# Side-chain swaps in a minibinder for a primase-like DNA-binding protein

The target is a primase-like DNA-binding domain-containing protein from Bacillota, possibly just one domain of it.

Target sequence: MTLPDSVKTATEAYKRDSDKIALFFEDALEESPNSEVRTSEVYARYQRWCSANGCYSENARNFKQALTAIARVERKRPRSGGGMTTMLIGYKLTEEEFLLI

Starting binder: HHHRAYRRYLRKKIRLLRRLLRRLYARLRQLRARQAADPSPELARKIRRAIRKIRRYRRKLRRAIRELQ

The two are predicted to dock like this:
């Protein structure tokens, strides 16, 4: 068998970023059918999570795009008030364990 | 077995998973101590969630280690 078993492409950075964001999502988000949360708030949490785990964080645009691939994201007026913004639907942020110790 | 770039990716993923597991085990220890001192359904739920995450990440970690070898 010749090496390598798999071919790496210019898109490996995208794949790697998606894996990391998926791990973050599993760690920090909890399904809650009647909940919504601002994607800006989710991104801020992601940045802290990355820092705590010694990882770089993508820019907000790339993060939001990856988040849309995982879950329902909509531009709407938040139930909590304020103007139109992007919301992650059906999820809530869990208690931030890494910052409470 | 794998391309150099892919092996570098796997090593980074392994480090991340190990850091996540360390923090989850510390969290689980803290939750169990709180539950022992003052039991509640909410703490029990948090304990179960932490255990599920640990099992999931341990599985991912083992797979990544095997793939690197």
């Amino acid at each position: 068998m010749t090496l390598p078993d798999s071919v790496k492409t210019a898109t490996e950075a995208y794949k790697r970023d998606s894996d990391k964001i998926a791990l973050f999502f599993e760690d920090a988000l909890e399904e809650s059918p009647n909940s919504e949360v601002r994607t800006s708030e989710v991104y801020a949490r992601y940045q802290r999570w990355c820092s705590a785990n010694g990882c770089y964080s993508e820019n907000a645009r790339n993060f939001k795009q990856a988040l849309t691939a995982i879950a329902r994201v909509e531009r709407k007026r938040p139930r909590s008030g304020g103007g139109m913004t992007t919301m992650l639907i059906g999820y809530k942020l869990t208690e931030e364990e890494f910052l409470l110790i | 077995h794998h391309h150099r770039a892919y092996r570098r990716y796997l090593r980074k993923k392994i480090r991340l998973l190990r850091r996540l597991l360390r923090r989850l085990y510390a969290r689980l220890r803290q939750l169990r101590a709180r539950q022992a001192a003052d039991p509640s359904p909410e703490l029990a739920r948090k304990i179960r969630r932490a255990i599920r995450k640990i099992r999931r990440y341990r599985r991912k970690l083992r797979r990544a280690i095997r793939e690197l070898q």

Every structure and every change in binding described here is a computed prediction, not a measurement.

## Step 1: Y6D

Binder Y6, early in helix 1, has no steady contact with the target. What does an aspartate do here?

The design ranks higher and becomes the current lead. D6 only grazes target R16, while binder R56 loses its salt bridge to target E26. A negative charge near R16 may help, though the contacts hardly explain the gain.

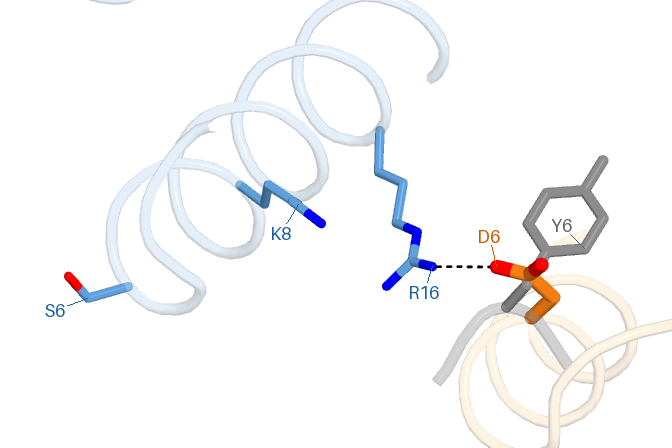
Y6D near target S6, K8 and R16, with the old side chain in gray, the new one in orange and target residues in blue. Throughout, dashed lines are the polar contacts of just the one model drawn; only those that persist from model to model count as bonds in the text.

## Step 2: R19H

Binder R19, in helix 1, lies against target N53 and hydrogen-bonds to its backbone. Can histidine take over?

This variant ranks far lower, with no reliable pose. Histidine is shorter and mostly uncharged, so it may be unable to make the same bond.

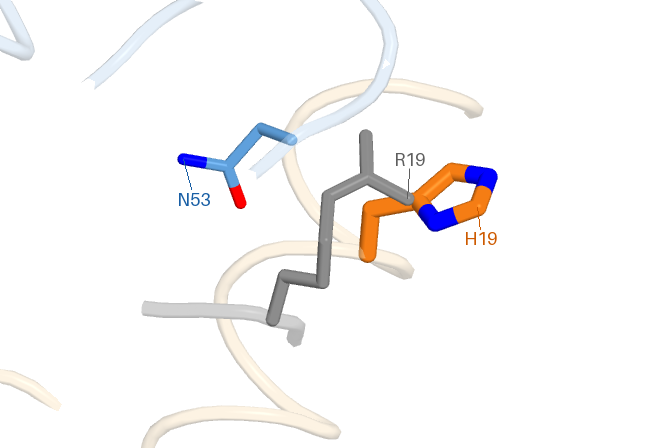
R19H beside target N53.

## Step 3: A5Y and R23L

In helix 1, binder A5 brushes target R16, and binder R23 forms salt bridges with target D27 and E97. What happens when both become more hydrophobic?

The pair ranks lower, and the binder sits differently. Y5 finds no lasting contact, and the new leucine just reaches target L100. The lost salt bridges are a plausible cause, but neither swap is tested alone.

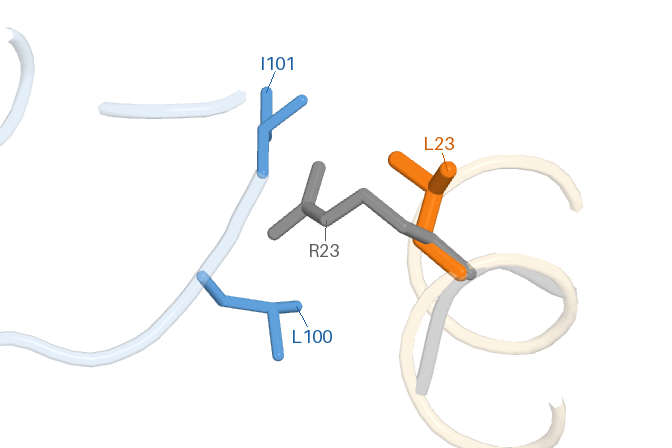
R23L near target L100 and I101, with the old binder laid onto the new pose.

## Step 4: R27A

Binder R27, further along helix 1, rests on target E97 and pairs with its charge. What if it is trimmed to alanine?

The result ranks lower. A27 makes no steady contact, and binder R49 stops packing against target E30. In this setting, nothing seems to make up for the missing salt bridge.

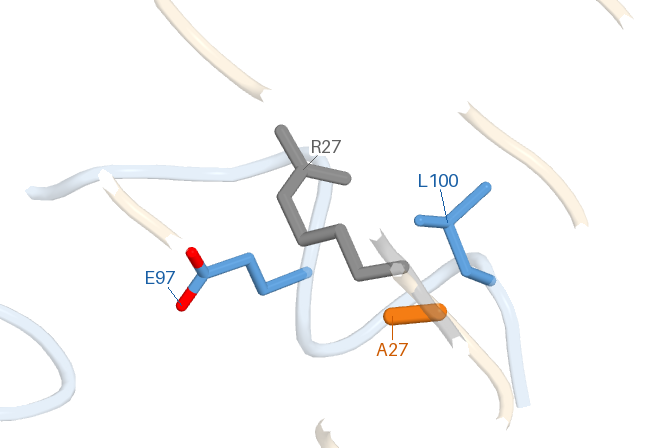
R27A near target E97 and L100.

## Step 5: R23D and R45D

Binder R23 bridges target D27 and E97, whereas binder R45, in helix 2, has no regular partner. How does reversing both charges play out?

It ranks far lower, and the model cannot place the binder with confidence. Repulsion between the new D23 and the target's two acids is a likely reason, though R45D may contribute.

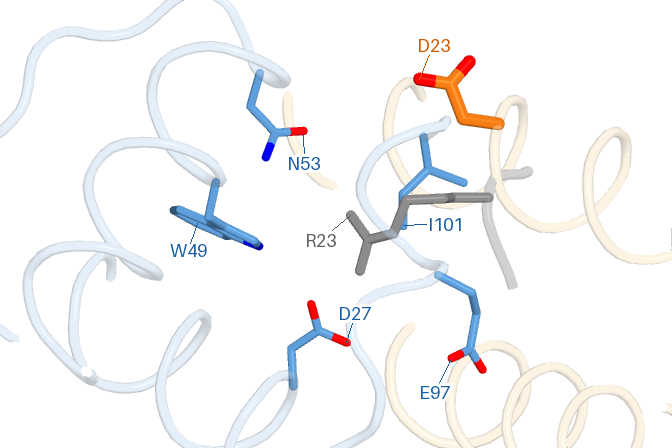
R23D among target D27, W49, N53, E97 and I101.

## Step 6: L17K

Binder L17, in helix 1, packs against target L23. How does lysine fare in its place?

Lysine ranks far lower and leaves the pose uncertain. Pressing a charge against a leucine probably costs hydration with no partner to compensate.

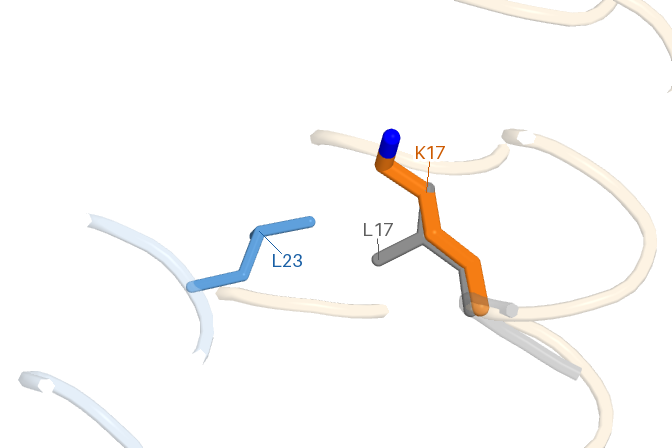
L17K beside target L23, with the variant laid onto the earlier pose.

## Step 7: R19S

Binder R19 still holds target N53 through packing and a backbone hydrogen bond. What about serine, a small hydrogen-bond donor?

The swap ranks far lower, without a dependable pose. Serine presumably falls short of the target backbone, which suggests that reach matters as well as polarity.

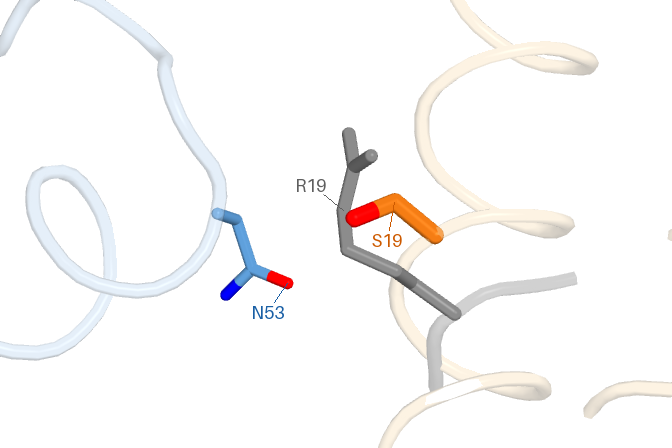
R19S beside target N53.

## Step 8: R19H and R23H

Binder R19 contacts target N53, and binder R23 contacts target D27 and E97. What do two histidines make of these sites?

Together they rank far lower, and no convincing pose emerges. R19H does this by itself, so the step says little about R23H.

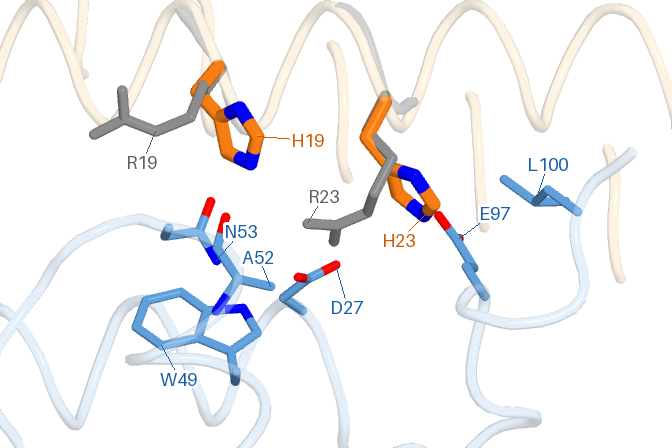
R19H and R23H near target D27, W49, A52, N53, E97 and L100, with the variant laid onto the earlier pose.

## Step 9: D6E and R23Y

Binder D6 skims target R16, while binder R23 pairs with target D27 and E97. What follows from a longer acid at one site and a ring at the other?

The combination ranks far lower and has no trustworthy pose. D6E keeps its charge, so suspicion falls on R23Y, although this pair cannot settle the matter.

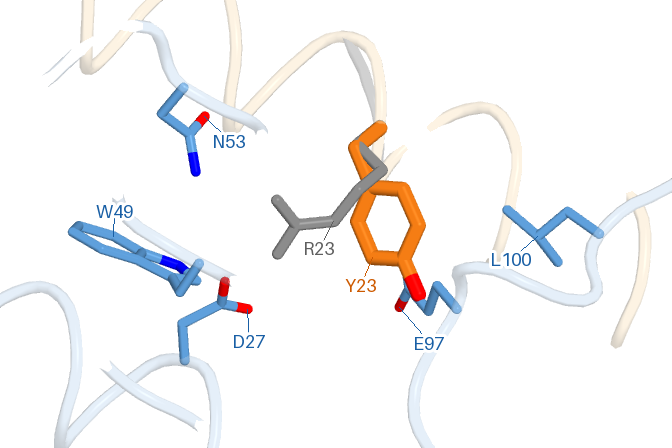
R23Y near target D27, W49, N53, E97 and L100, with the variant laid onto the earlier pose.

## Step 10: Y9E and R19Y

Binder Y9, in helix 1, lies on target R16 and hydrogen-bonds to target D19; binder R19 meets target N53. How do glutamate and tyrosine compare?

They rank far lower, with the binder's placement unresolved. E9 could repel target D19, and tyrosine may not reproduce the arginine's backbone bond. Either could be responsible.

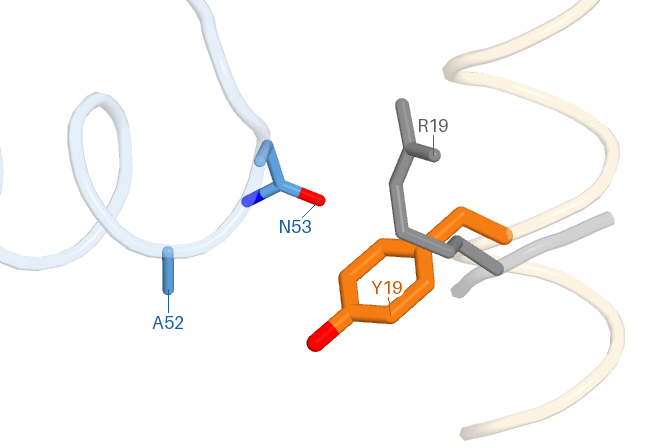
R19Y beside target A52 and N53.

## Step 11: R23Y

Binder R23 has its salt bridges to target D27 and E97. What does tyrosine do on its own?

Alone, it ranks far lower and yields no reliable pose, enough to account for step 9. A neutral ring apparently cannot replace a flexible positive side chain beside these acids.

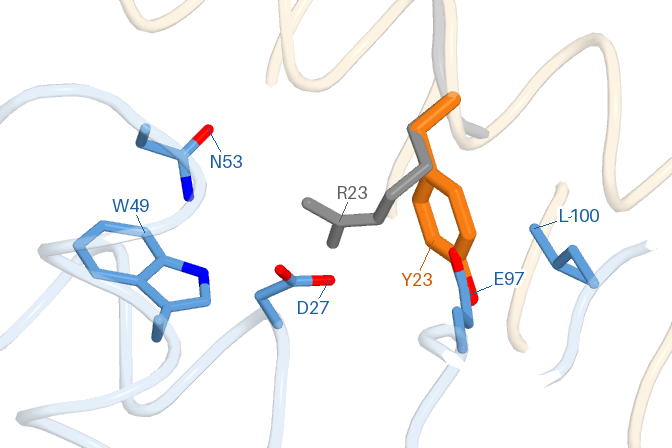
R23Y near target D27, W49, N53, E97 and L100, with the variant laid onto the earlier pose.

## Step 12: Y57F and K60S

In helix 2, binder Y57 packs on target L23 and hydrogen-bonds to the backbone of target L23 and D27. Binder K60 also touches that leucine and pairs with target E26. What comes of removing the hydroxyl and shortening the lysine?

This design ranks far higher, and both swaps enter the current lead. F57 nestles against target L23, E26 and D27, while S60 has no steady contact. Binder R56 regains its salt bridge to E26, and binder R19 moves its backbone bond from target N53 to A52. The ring may fit more snugly, or dropping K60 may free E26 for R56; the credit cannot be divided.

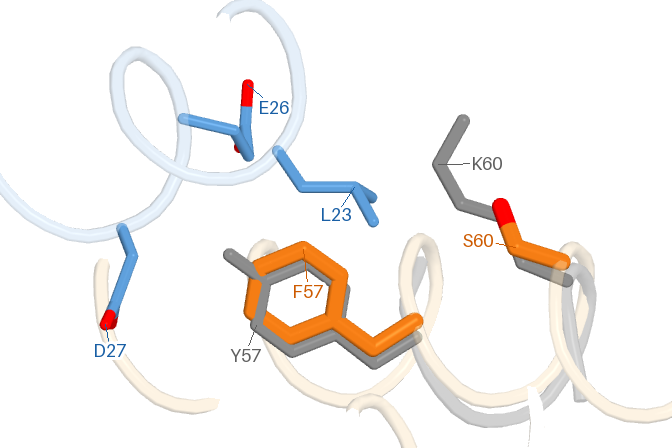
Y57F and K60S near target L23, E26 and D27.

## Step 13: R27A and Q30I

Binder R27 now forms a salt bridge with target E95, and binder Q30, about a turn along helix 1, has no steady contact. How do alanine and isoleucine do together?

The pair ranks higher and is carried into the current lead. Binder A27, I30 and L31 all gather on target F98, in a loop near the target's C-terminus. Binder R34 gains a salt bridge to target E97, although binder E42 comes near the like-charged target E95.

A hydrophobic patch for F98 probably outweighs the lost charge pair. R27A alone ranked lower in step 4, so its value seems to depend on its surroundings, here including I30 and the swaps of step 12.

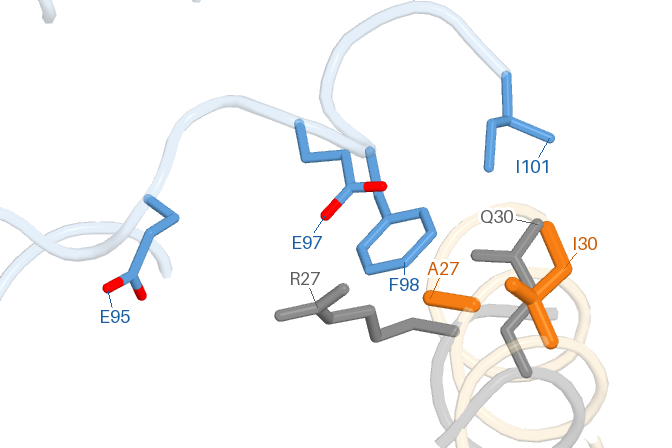
R27A and Q30I near target E95, E97, F98 and I101.

## Step 14: L17A and R56V

Binder L17 leans on target L23, and binder R56 both packs and pairs with target E26. What happens when both shrink?

The variant ranks far lower, and its pose shifts. A17 loses hold of the target, and V56 touches E26 without a salt bridge. Binder R23 also leaves target L99, and binder I30 and L31 leave target F98. One or both original side chains may keep the binder aligned with that loop.

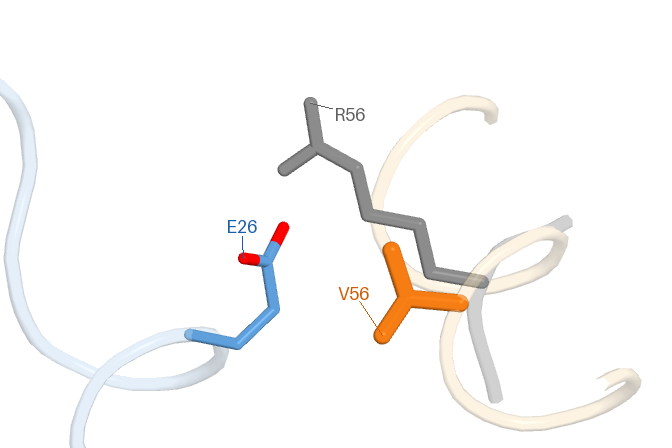
R56V beside target E26.

## Step 15: R23I

Binder R23 now pairs with target D27 and lies against target F98 and L99. Does isoleucine suit this mixed environment?

It ranks far lower, and no credible pose is found. Arginine offers both a long stem for packing and a charged tip, and it seems that hydrophobicity alone cannot replace them.

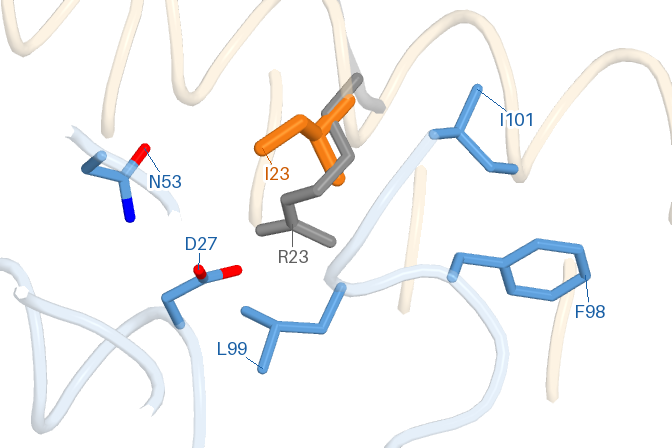
R23I near target D27, N53, F98, L99 and I101, with the variant laid onto the earlier pose.

## Step 16: R34Q and K46M

Binder R34, in helix 1, forms a salt bridge with target E97, while binder K46, in helix 2, only brushes target E95. What is the effect of neutralizing both?

The design ranks far lower. Q34 has no steady partner, though M46 reaches target F98 and binder L16 picks up target L23. The added packing may not repay the loss of positive charge beside this acidic loop, but the swaps are not separated.

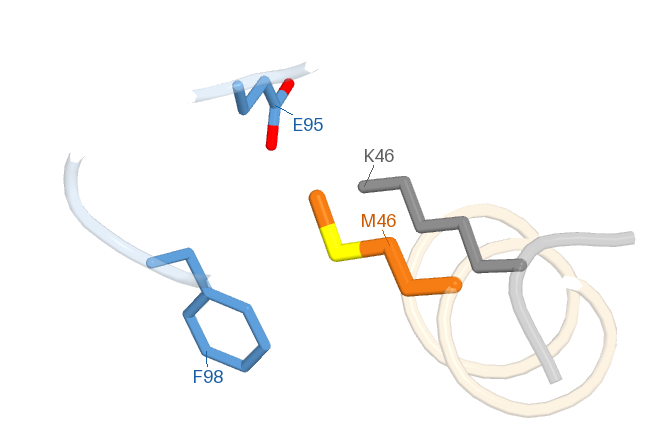
K46M near target E95 and F98.

## Step 17: L17Y and R49K

Binder L17 contacts target L23, and binder R49, in helix 2, packs against target E30 and forms a salt bridge with it. Where do tyrosine and lysine leave the design?

They leave it ranking far lower. Y17 still meets target L23, now joined by binder L16 and L20, but K49 scarcely reaches E30. Binder K13 loses its salt bridge to target D19, and binder I30 slips from target F98 to I101. The larger ring may be disturbing the fit.

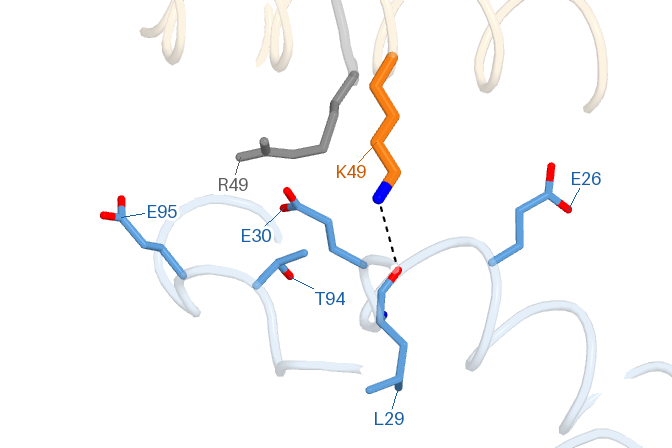
R49K near target E26, L29, E30, T94 and E95.

## Step 18: R49K

Binder R49 holds target E30 by packing and charge. What does lysine do with L17 left in place?

It ranks about level, so the current lead keeps its arginine. K49 preserves both interactions, suggesting that either long, positive side chain serves. The drop in step 17 therefore points to L17Y, alone or in combination.

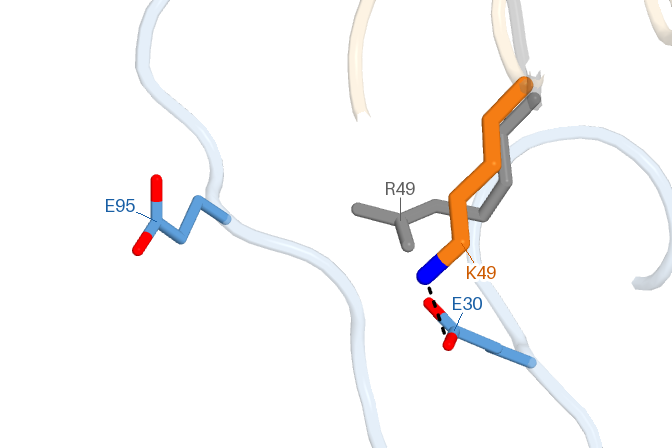
R49K near target E30 and E95.

## The resulting design

The best design overall comes from step 13 and carries Y6D, R27A, Q30I, Y57F and K60S. It ranks far higher than the start, with a confidently predicted interface.

Final binder: HHHRADRRYLRKKIRLLRRLLRRLYAALRILRARQAADPSPELARKIRRAIRKIRRFRRSLRRAIRELQ

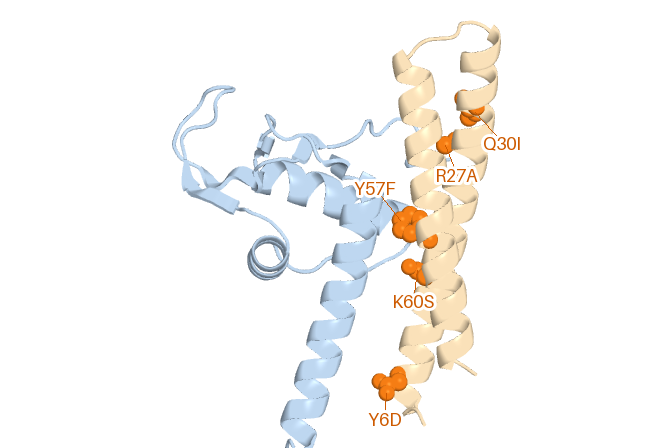
The whole final complex, with the target in pale blue, the binder in pale orange and the side chains that differ from the start as orange spheres.

## What does this target want from a binder?

The predictions favor hydrophobic contacts framed by long, positive side chains. Binder L17 and F57 cover target L23, and binder A27, I30 and L31 cradle target F98. Binder L16 and L20 rest on target W49, though neither was varied.

On the polar side, they favor binder R19 reaching target A52 and N53, and binder R23 pairing with target D27 while packing on F98 and L99. Arginine or lysine at binder position 49 suits target E30. Binder R34, K53 and R56 meet target E97, D27 and E26, and binder Y9 and K13 engage target D19, but none of these is tested alone. Binder D6 ends up in a salt bridge with target R16.

The predictions argue against replacing binder R19, R23 or L17, since every variant that does so ranks lower, usually far lower. They also discourage removing positive charges that face the target's acids, unless, as around binder positions 27 and 60, other contacts can make up for them.